# Mutations at the interface of a minibinder with archaeal Rpo4

The binder covers a largely helical surface of Rpo4, a DNA-directed RNA polymerase subunit from a Candidatus Bathyarchaeota archaeon. Aliphatic and aromatic side chains make up much of this surface, with polar and charged groups around them. The 71-residue minibinder meets it mainly through its second and third helices.

Target sequence: MRKILKSEEVTLAHVKKVIEELLENSELDYMQQITLDYISKFVKIDFKSAEDLLNKLIKEFNLERHIAVQIVNILPKTIEELRTITQQSKKVKDDDLNKILQRILETIST

Starting binder sequence: SVLEEFSRQLRSLLEAYREGRISPERFREEAEELFERFYDEVEESGEGDPEFLARLFAAEVAKALWRIIEQ

Backbone model:
Amino acid sequence: MRKILKSEEVTLAHVKKVIEELLENSELDYMQQITLDYISKFVKIDFKSAEDLLNKLIKEFNLERHIAVQIVNILPKTIEELRTITQQSKKVKDDDLNKILQRILETIST
Amino acid sequence: SVLEEFSRQLRSLLEAYREGRISPERFREEAEELFERFYDEVEESGEGDPEFLARLFAAEVAKALWRIIEQ
């Protein structure tokens, strides 16, 4: 029951962790293996770092969860990239974009 | 936008797989072809940064794959 994870509500690092846990207990089916292979090439931070950043983005900046998930999945490197990800947000404040980018950089450099 | 158009095509491909109209192997092949066309289209359009837009679309592909297996 607690394992129903919608793609907009969890980071890809979380998805990777879930699939890796399945592998510990059994062989993956073909689609699970394709998924793990694909996201392993894409995901650049570990599960704990991704969850820590996700929580900071939501709590500190009051971002919609699906926007914060997108930020963590993409790890934008510039304000312009961050604006593109957040342009549809109804909650993000333009004044916060530099602080958000700072939190991203702190996470990936640690 | 190019990203919106190709995301729609990816969603259609996902539905074809879920409905049993294509095999898992065919899905992988078509998703890879879709990504290649997306990249070419973005480069030709001159719209935005191709590397960044490729990362956005790659995330869409990953989410589509997860939707297949989360059920």

All structures and binding effects described here are predicted by computation, not measured in the laboratory. Each candidate is built from, and compared with, the parent sequence, meaning the best design up to that point.

## 1. Binder positions 17, 28 and 62

The first candidate has serine in place of Tyr17, histidine in place of Arg28 and glutamine in place of Ala62. In the parent, Tyr17 touches target Met31, Arg28 hydrogen-bonds to target Tyr30 and contacts Ile34, and Ala62 sits against target Leu12 and Tyr38.

The modelled interface deteriorates sharply, and no reliable binding arrangement emerges. Glutamine may be too large for the space at position 62, though any of the mutations could be responsible.

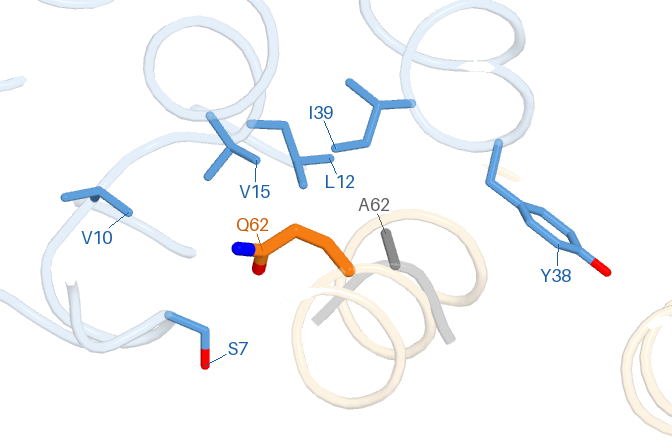
Glutamine (orange) in place of Ala62 (gray), with target residues including Leu12, Tyr38 and Ile39 in blue. The close-ups each come from a single predicted structure, whose polar contacts are dashed; some don't hold up in repeat predictions, and the text doesn't count them.

## 2. Binder position 65

This candidate places isoleucine in place of Leu65, which lies against target Thr35 and Tyr38 from helix 3.

The modelled interface deteriorates. Isoleucine keeps both partners and adds target Ile34, but binder Ala62 loses target Tyr38, among other shifts. Branching close to the backbone may fit less well here than leucine's shape.

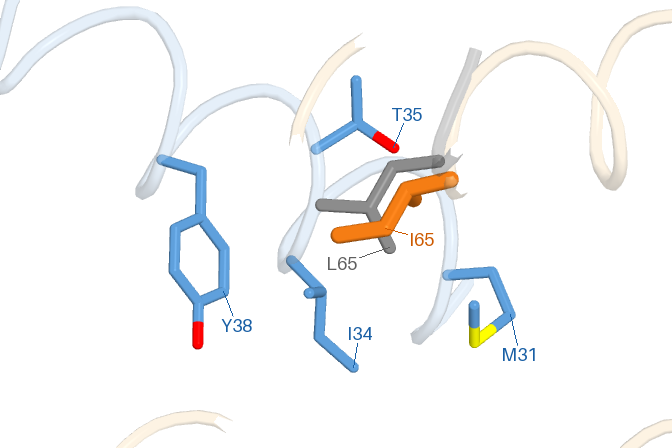
Isoleucine in place of Leu65, near target Ile34, Thr35 and Tyr38.

## 3. Binder positions 25 and 69

Serine in place of Glu25 accompanies lysine in place of Ile69. Glu25 rests on target Tyr30, while Ile69 contacts target Ile19, Met31, Gln32 and Thr35.

Together they make the modelled interface deteriorate. Serine scarcely reaches Tyr30, and lysine retains only Gln32. Exchanging a well-packed hydrophobic group for a charge is a plausible cost, although the shorter serine may contribute.

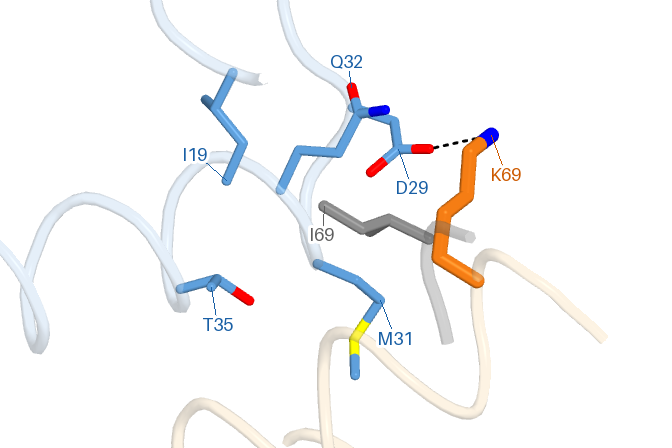
Lysine in place of Ile69, with target Ile19, Met31, Gln32 and Thr35.

## 4. Binder position 52

Here the mutation is arginine in place of Phe52, a helix 3 residue nestled against target Ile74, Glu81, Thr84 and Ile85.

The modelled interface deteriorates severely, leaving no dependable placement of the binder. Although arginine could in principle pair with Glu81, this mostly nonpolar patch probably needs the hydrophobic surface that the ring supplies.

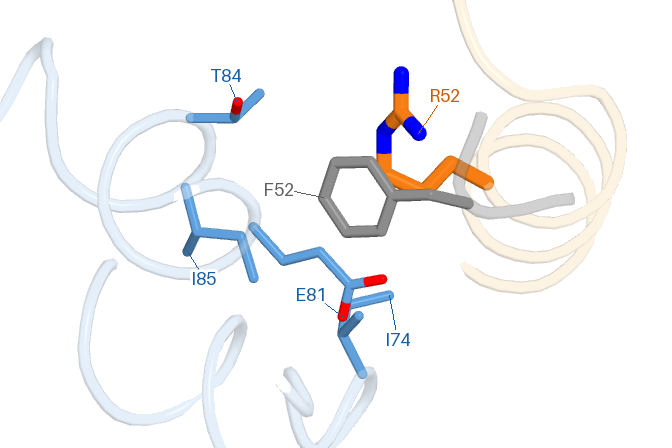
Arginine in place of Phe52, overlaid on the parent's pose beside target Ile74, Glu81, Thr84 and Ile85.

## 5. Binder positions 55 and 62

The candidate combines tryptophan in place of Arg55 with tyrosine in place of Ala62. Arg55 forms a salt bridge with target Glu81 and hydrogen-bonds to the backbone of Ile74 and Leu75; Ala62 touches target Leu12 and Tyr38.

A large deterioration of the modelled interface follows, and the binder's position becomes uncertain. Tryptophan cannot reproduce arginine's polar network, and tyrosine may crowd position 62; their effects cannot be separated.

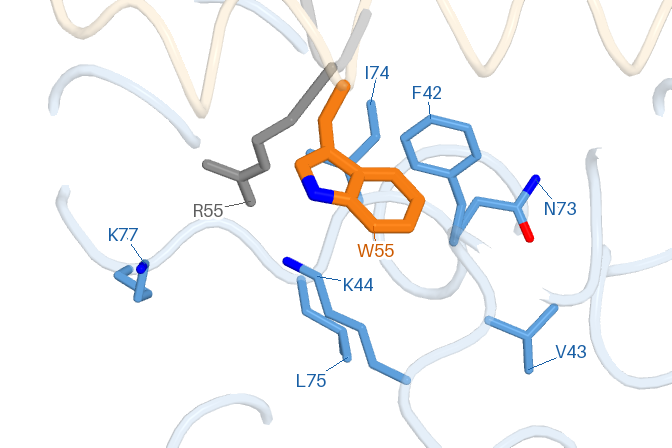
Tryptophan in place of Arg55, near target Ile74, Leu75 and Lys77.

## 6. Binder positions 24 and 59

Alanine in place of Pro24 comes with valine in place of Ala59. The proline contacts target Tyr30 and Met31, and Ala59 contacts target Phe42.

The modelled interface improves, and this candidate becomes the parent sequence. Ala24 keeps the proline's partners, while Val59 reaches target Leu12, Asn73 and Ile74, and binder Ala62 picks up Phe42. Valine may fill spare room, but the gain belongs to the pair.

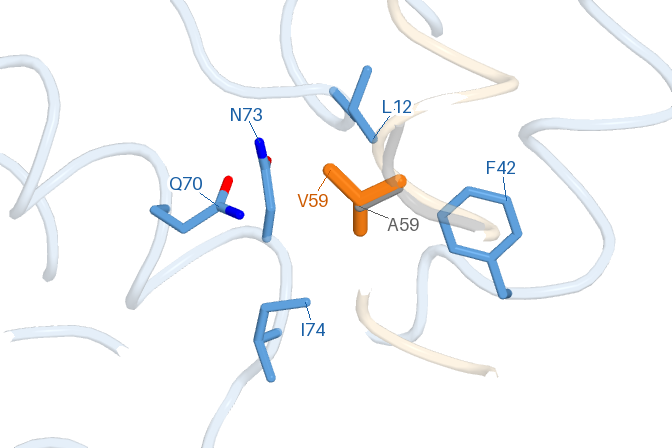
Valine in place of Ala59, among target Leu12, Phe42, Asn73 and Ile74.

## 7. Binder position 28

The mutation is alanine in place of Arg28, the helix 2 residue that hydrogen-bonds to target Tyr30 and leans on Ile34.

With it the modelled interface improves, so Ala28 is carried forward. The hydrogen bond disappears and alanine meets target Met31, which binder Ile68 largely releases. A small, helix-favoring residue may let helix 2 settle more comfortably against this nonpolar surface.

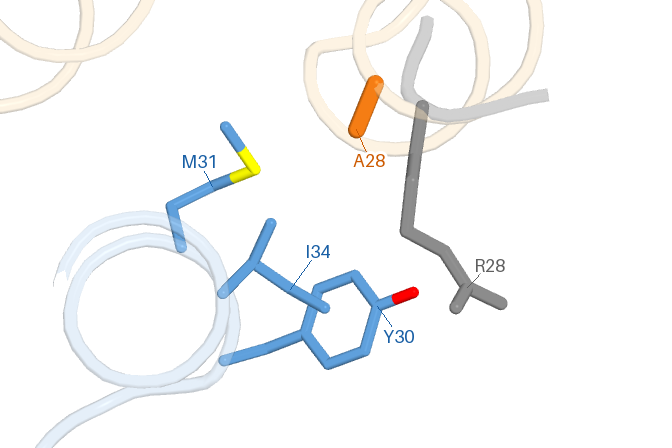
Alanine in place of Arg28, beside target Tyr30, Met31 and Ile34.

## 8. Binder positions 35, 63 and 68

This candidate has alanine in place of Phe35, glutamine in place of Lys63 and valine in place of Ile68. Phe35 and Ile68 only graze target Tyr38 and Met31, respectively; Lys63 touches target Ser7 and hydrogen-bonds to Gln70.

The modelled interface improves, and all three mutations enter the parent sequence. Ala35 now contacts Tyr38, Val68 contacts Met31, and Gln63 preserves the lysine's interactions. Smaller side chains may permit a closer fit, though none is tested alone.

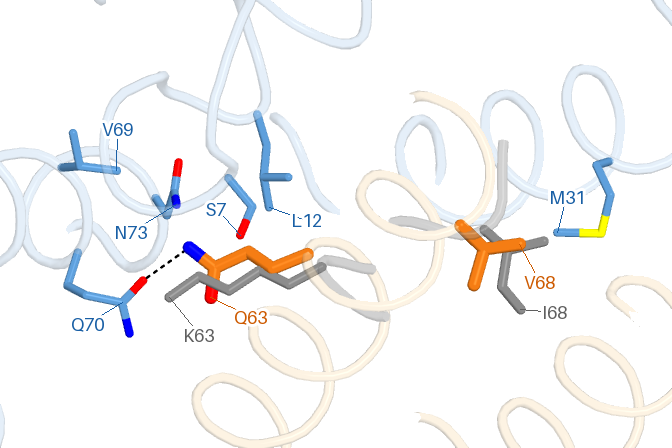
Glutamine in place of Lys63 and valine in place of Ile68, with target Ser7, Met31 and Gln70.

## 9. Binder positions 24, 25 and 65

The mutations are valine in place of Ala24, methionine in place of Glu25 and threonine in place of Leu65. The parent residues contact target Met31, Tyr30, and Thr35 with Tyr38, respectively.

Here the modelled interface deteriorates. Positions 24 and 25 keep their partners, while Thr65 touches Met31 and hydrogen-bonds to Thr35 but loses Tyr38. Like isoleucine, threonine branches near the backbone, which may account for part of the decline.

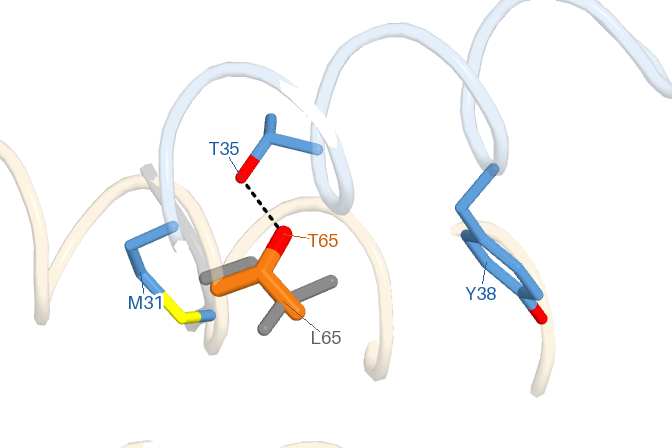
Threonine in place of Leu65, near target Met31, Thr35 and Tyr38.

## 10. Binder position 25

Arginine in place of Glu25 reverses the charge of a residue resting on target Tyr30.

The modelled interface is essentially unchanged, and the parent stays. Arginine also rests on Tyr30, suggesting that the sign of the charge matters little here.

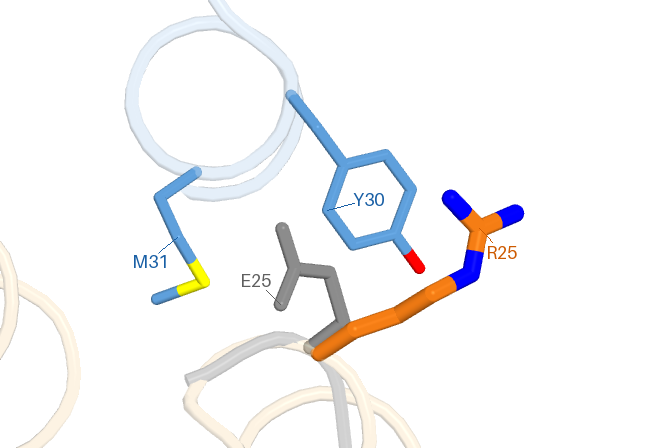
Arginine in place of Glu25, beside target Tyr30 and Met31.

## 11. Binder positions 55 and 56

Lysine in place of Arg55 is paired with alanine in place of Leu56. Arg55 bonds to the target's Ile74 backbone and Glu81, close to the like-charged Lys77; Leu56 contacts target Ile74.

The modelled interface holds about level, and neither mutation is kept. Lysine loses the salt bridge but retains the backbone hydrogen bond and lies against Ile74, perhaps compensating for alanine's faint contact there.

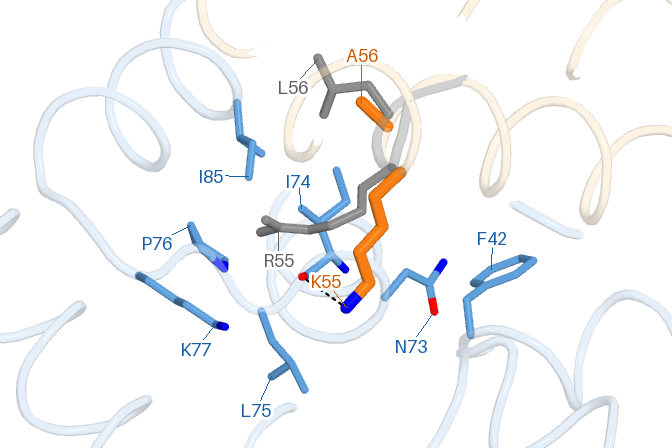
Lysine in place of Arg55 and alanine in place of Leu56, near target Ile74, Leu75 and Lys77.

## 12. Binder position 32

The candidate carries leucine in place of Glu32, a helix 2 residue that just brushes target Ile34 and Tyr38.

The modelled interface improves, making this the new parent sequence. Leucine packs against Tyr38, although binder Ala62 gives up target Phe42. A hydrocarbon side chain probably suits the aromatic ring better than a carboxylate does.

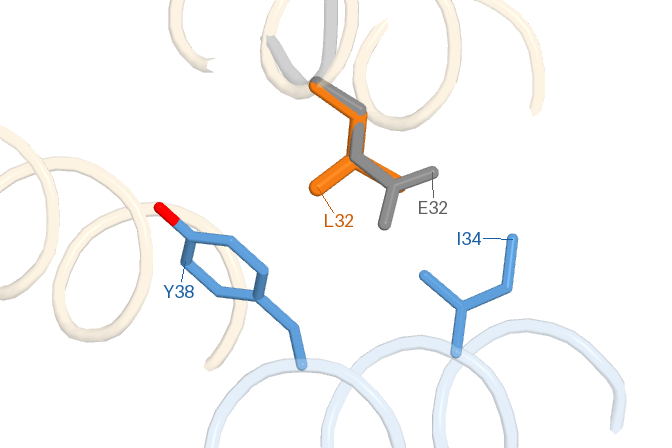
Leucine in place of Glu32, beside target Ile34 and Tyr38.

## 13. Binder positions 28, 65 and 69

Asparagine in place of Ala28 joins phenylalanine in place of Leu65 and leucine in place of Ile69. Ala28 touches target Met31 and Ile34, Leu65 touches target Thr35 and Tyr38, and Ile69 touches target Met31, Gln32 and Thr35.

The modelled interface deteriorates markedly. Asn28 makes only marginal contact with Met31, Phe65 adds Ile34, and Leu69 keeps the same partners. These contacts hardly explain so large a drop; added bulk at 28 and 65 may strain the fit.

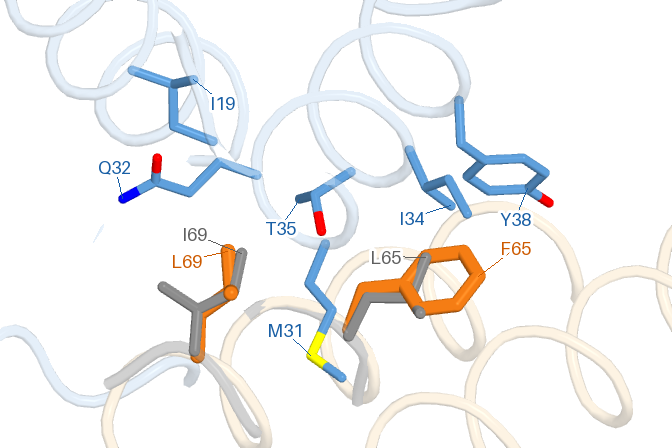
Leucine in place of Ile69 and phenylalanine in place of Leu65, with target Met31, Gln32, Thr35 and Tyr38.

## 14. Binder position 59

This candidate has methionine in place of Val59, which sits among target Leu12, Asn73 and Ile74.

The result is a deterioration of the modelled interface. Methionine trades Leu12 for target Gln70, and binder Gln63 and Trp66 lose their hydrogen bonds to target Gln70 and the Leu5 backbone, respectively. The longer side chain may displace helix 3.

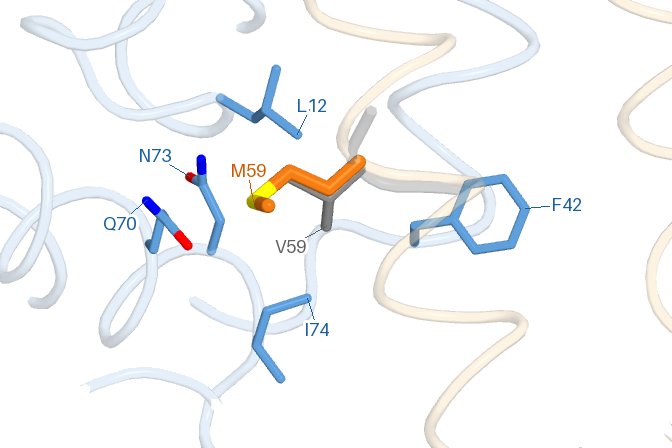
Methionine in place of Val59, among target Leu12, Gln70, Asn73 and Ile74.

## 15. Binder position 70

Glutamine in place of Glu70 neutralizes a residue that hydrogen-bonds to the backbone of target Lys6.

Little changes in the modelled interface overall, and Glu70 stays. Glutamine bonds instead to the backbone of target Leu5 and touches Ile4 and Leu5, apparently an even exchange.

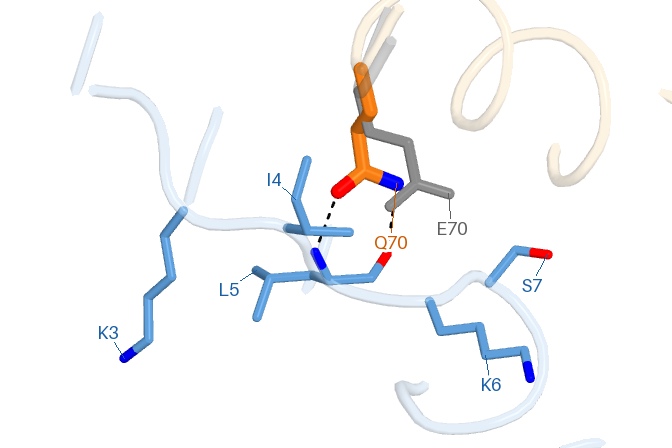
Glutamine in place of Glu70, alongside target Ile4, Leu5 and Lys6.

## 16. Binder position 59

The mutation is tyrosine in place of Val59, whose target neighbors are Leu12, Asn73 and Ile74.

The modelled interface deteriorates. Tyrosine keeps these neighbors, adds target Phe42 and hydrogen-bonds to the Phe42 and Asn73 backbones. However, binder Ala62 loses target Ile39 and binder Gln63 loses its bond to target Gln70, as with methionine, suggesting that bulk here disturbs nearby positions.

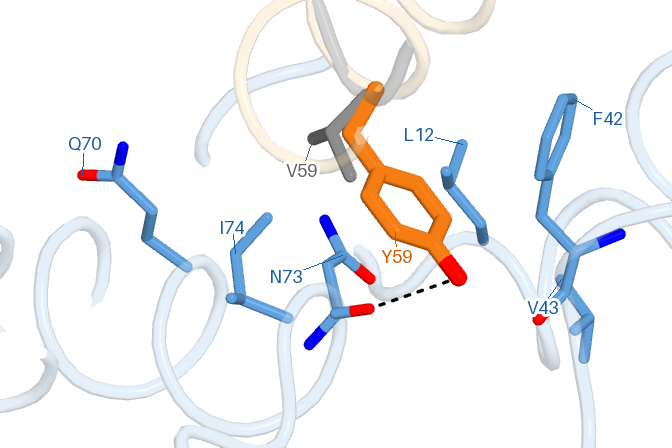
Tyrosine in place of Val59, among target Leu12, Phe42, Asn73 and Ile74.

## 17. Binder positions 39, 60 and 70

The candidate has glutamate in place of Tyr39, arginine in place of Glu60 and glutamine in place of Glu70. Only Glu70 has a consistent target contact, with the Lys6 backbone.

The modelled interface remains comparable, so the parent is retained. Glu39 and Arg60 also lack steady contacts, and binder Gln70 merely skims target Leu5. These positions appear peripheral.

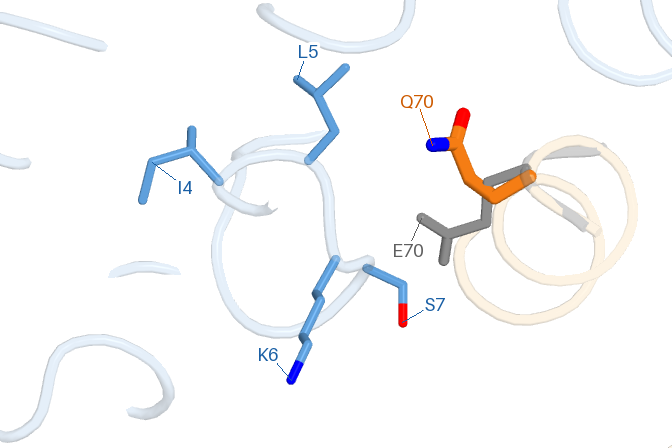
Glutamine in place of Glu70, near target Leu5, Lys6 and Ser7.

## 18. Binder positions 25, 59 and 70

Phenylalanine in place of Glu25 accompanies threonine in place of Val59 and histidine in place of Glu70. The parent residues engage target Tyr30, the Leu12, Asn73 and Ile74 cluster, and the Lys6 backbone, respectively.

In combination, they cause the modelled interface to deteriorate. Phe25 keeps Tyr30, but Thr59 loses Ile74, His70 finds no steady partner, and binder Trp66 detaches from target Leu5. Threonine matches valine's size, so its polarity may be one cause.

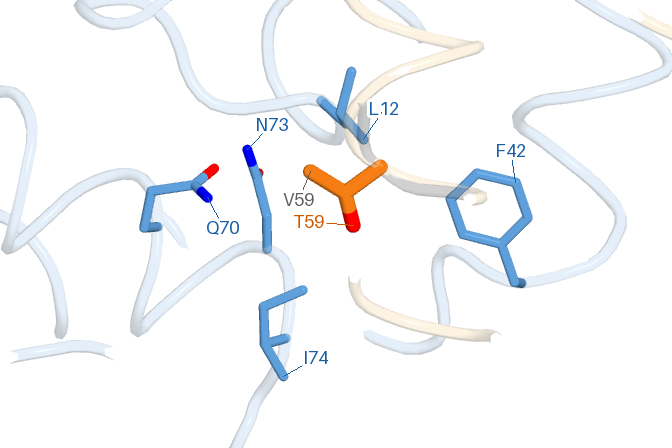
Threonine in place of Val59, among target Leu12, Asn73 and Ile74.

## What the predictions favor on this target

Candidate 12 is the best design, with a confidently modelled interface that is predicted to be far better than the starting one. It carries Ala24, Ala28, Leu32, Ala35, Val59, Gln63 and Val68.

Final binder sequence: SVLEEFSRQLRSLLEAYREGRISAERFAEEALELAERFYDEVEESGEGDPEFLARLFAVEVAQALWRVIEQ

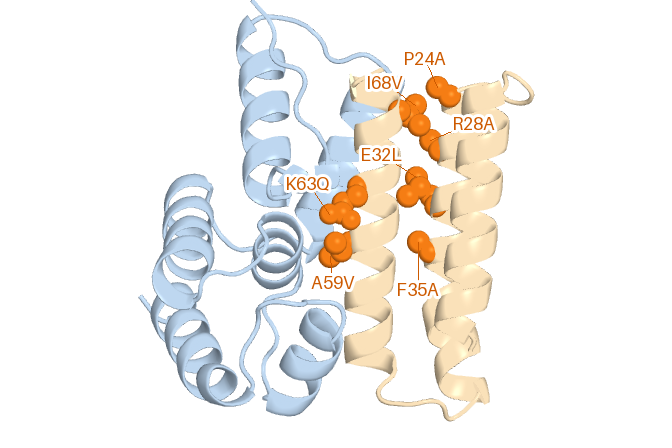
The final complex, with the target in pale blue, the binder in pale orange and side chains that differ from the start as orange spheres.

The predictions favor closely fitted hydrophobic side chains along binder helix 3: phenylalanine at 52 against target Thr84 and Ile85, valine at 59 against target Leu12 and Ile74, and leucine at 65 against target Thr35 and Tyr38. Binder Ala62 and Ile69 also seem worth keeping, though both are changed only in combinations. Binder Trp66, never varied, spans target Leu5, Ser7, Val15 and Ile19. On helix 2, the models prefer alanine at 28 near target Met31 and leucine at 32 against target Tyr38.

Binder position 55 appears to suit a long, positive hydrogen-bond donor, while 25, 39, 60 and 70 accept some changes of charge. The predictions argue against arginine at 52, bulk at 59 and branching near the backbone at 65, and more tentatively against large residues at 62 or a charge at 69. Extra contacts are not favored when they unsettle the fit of neighboring residues.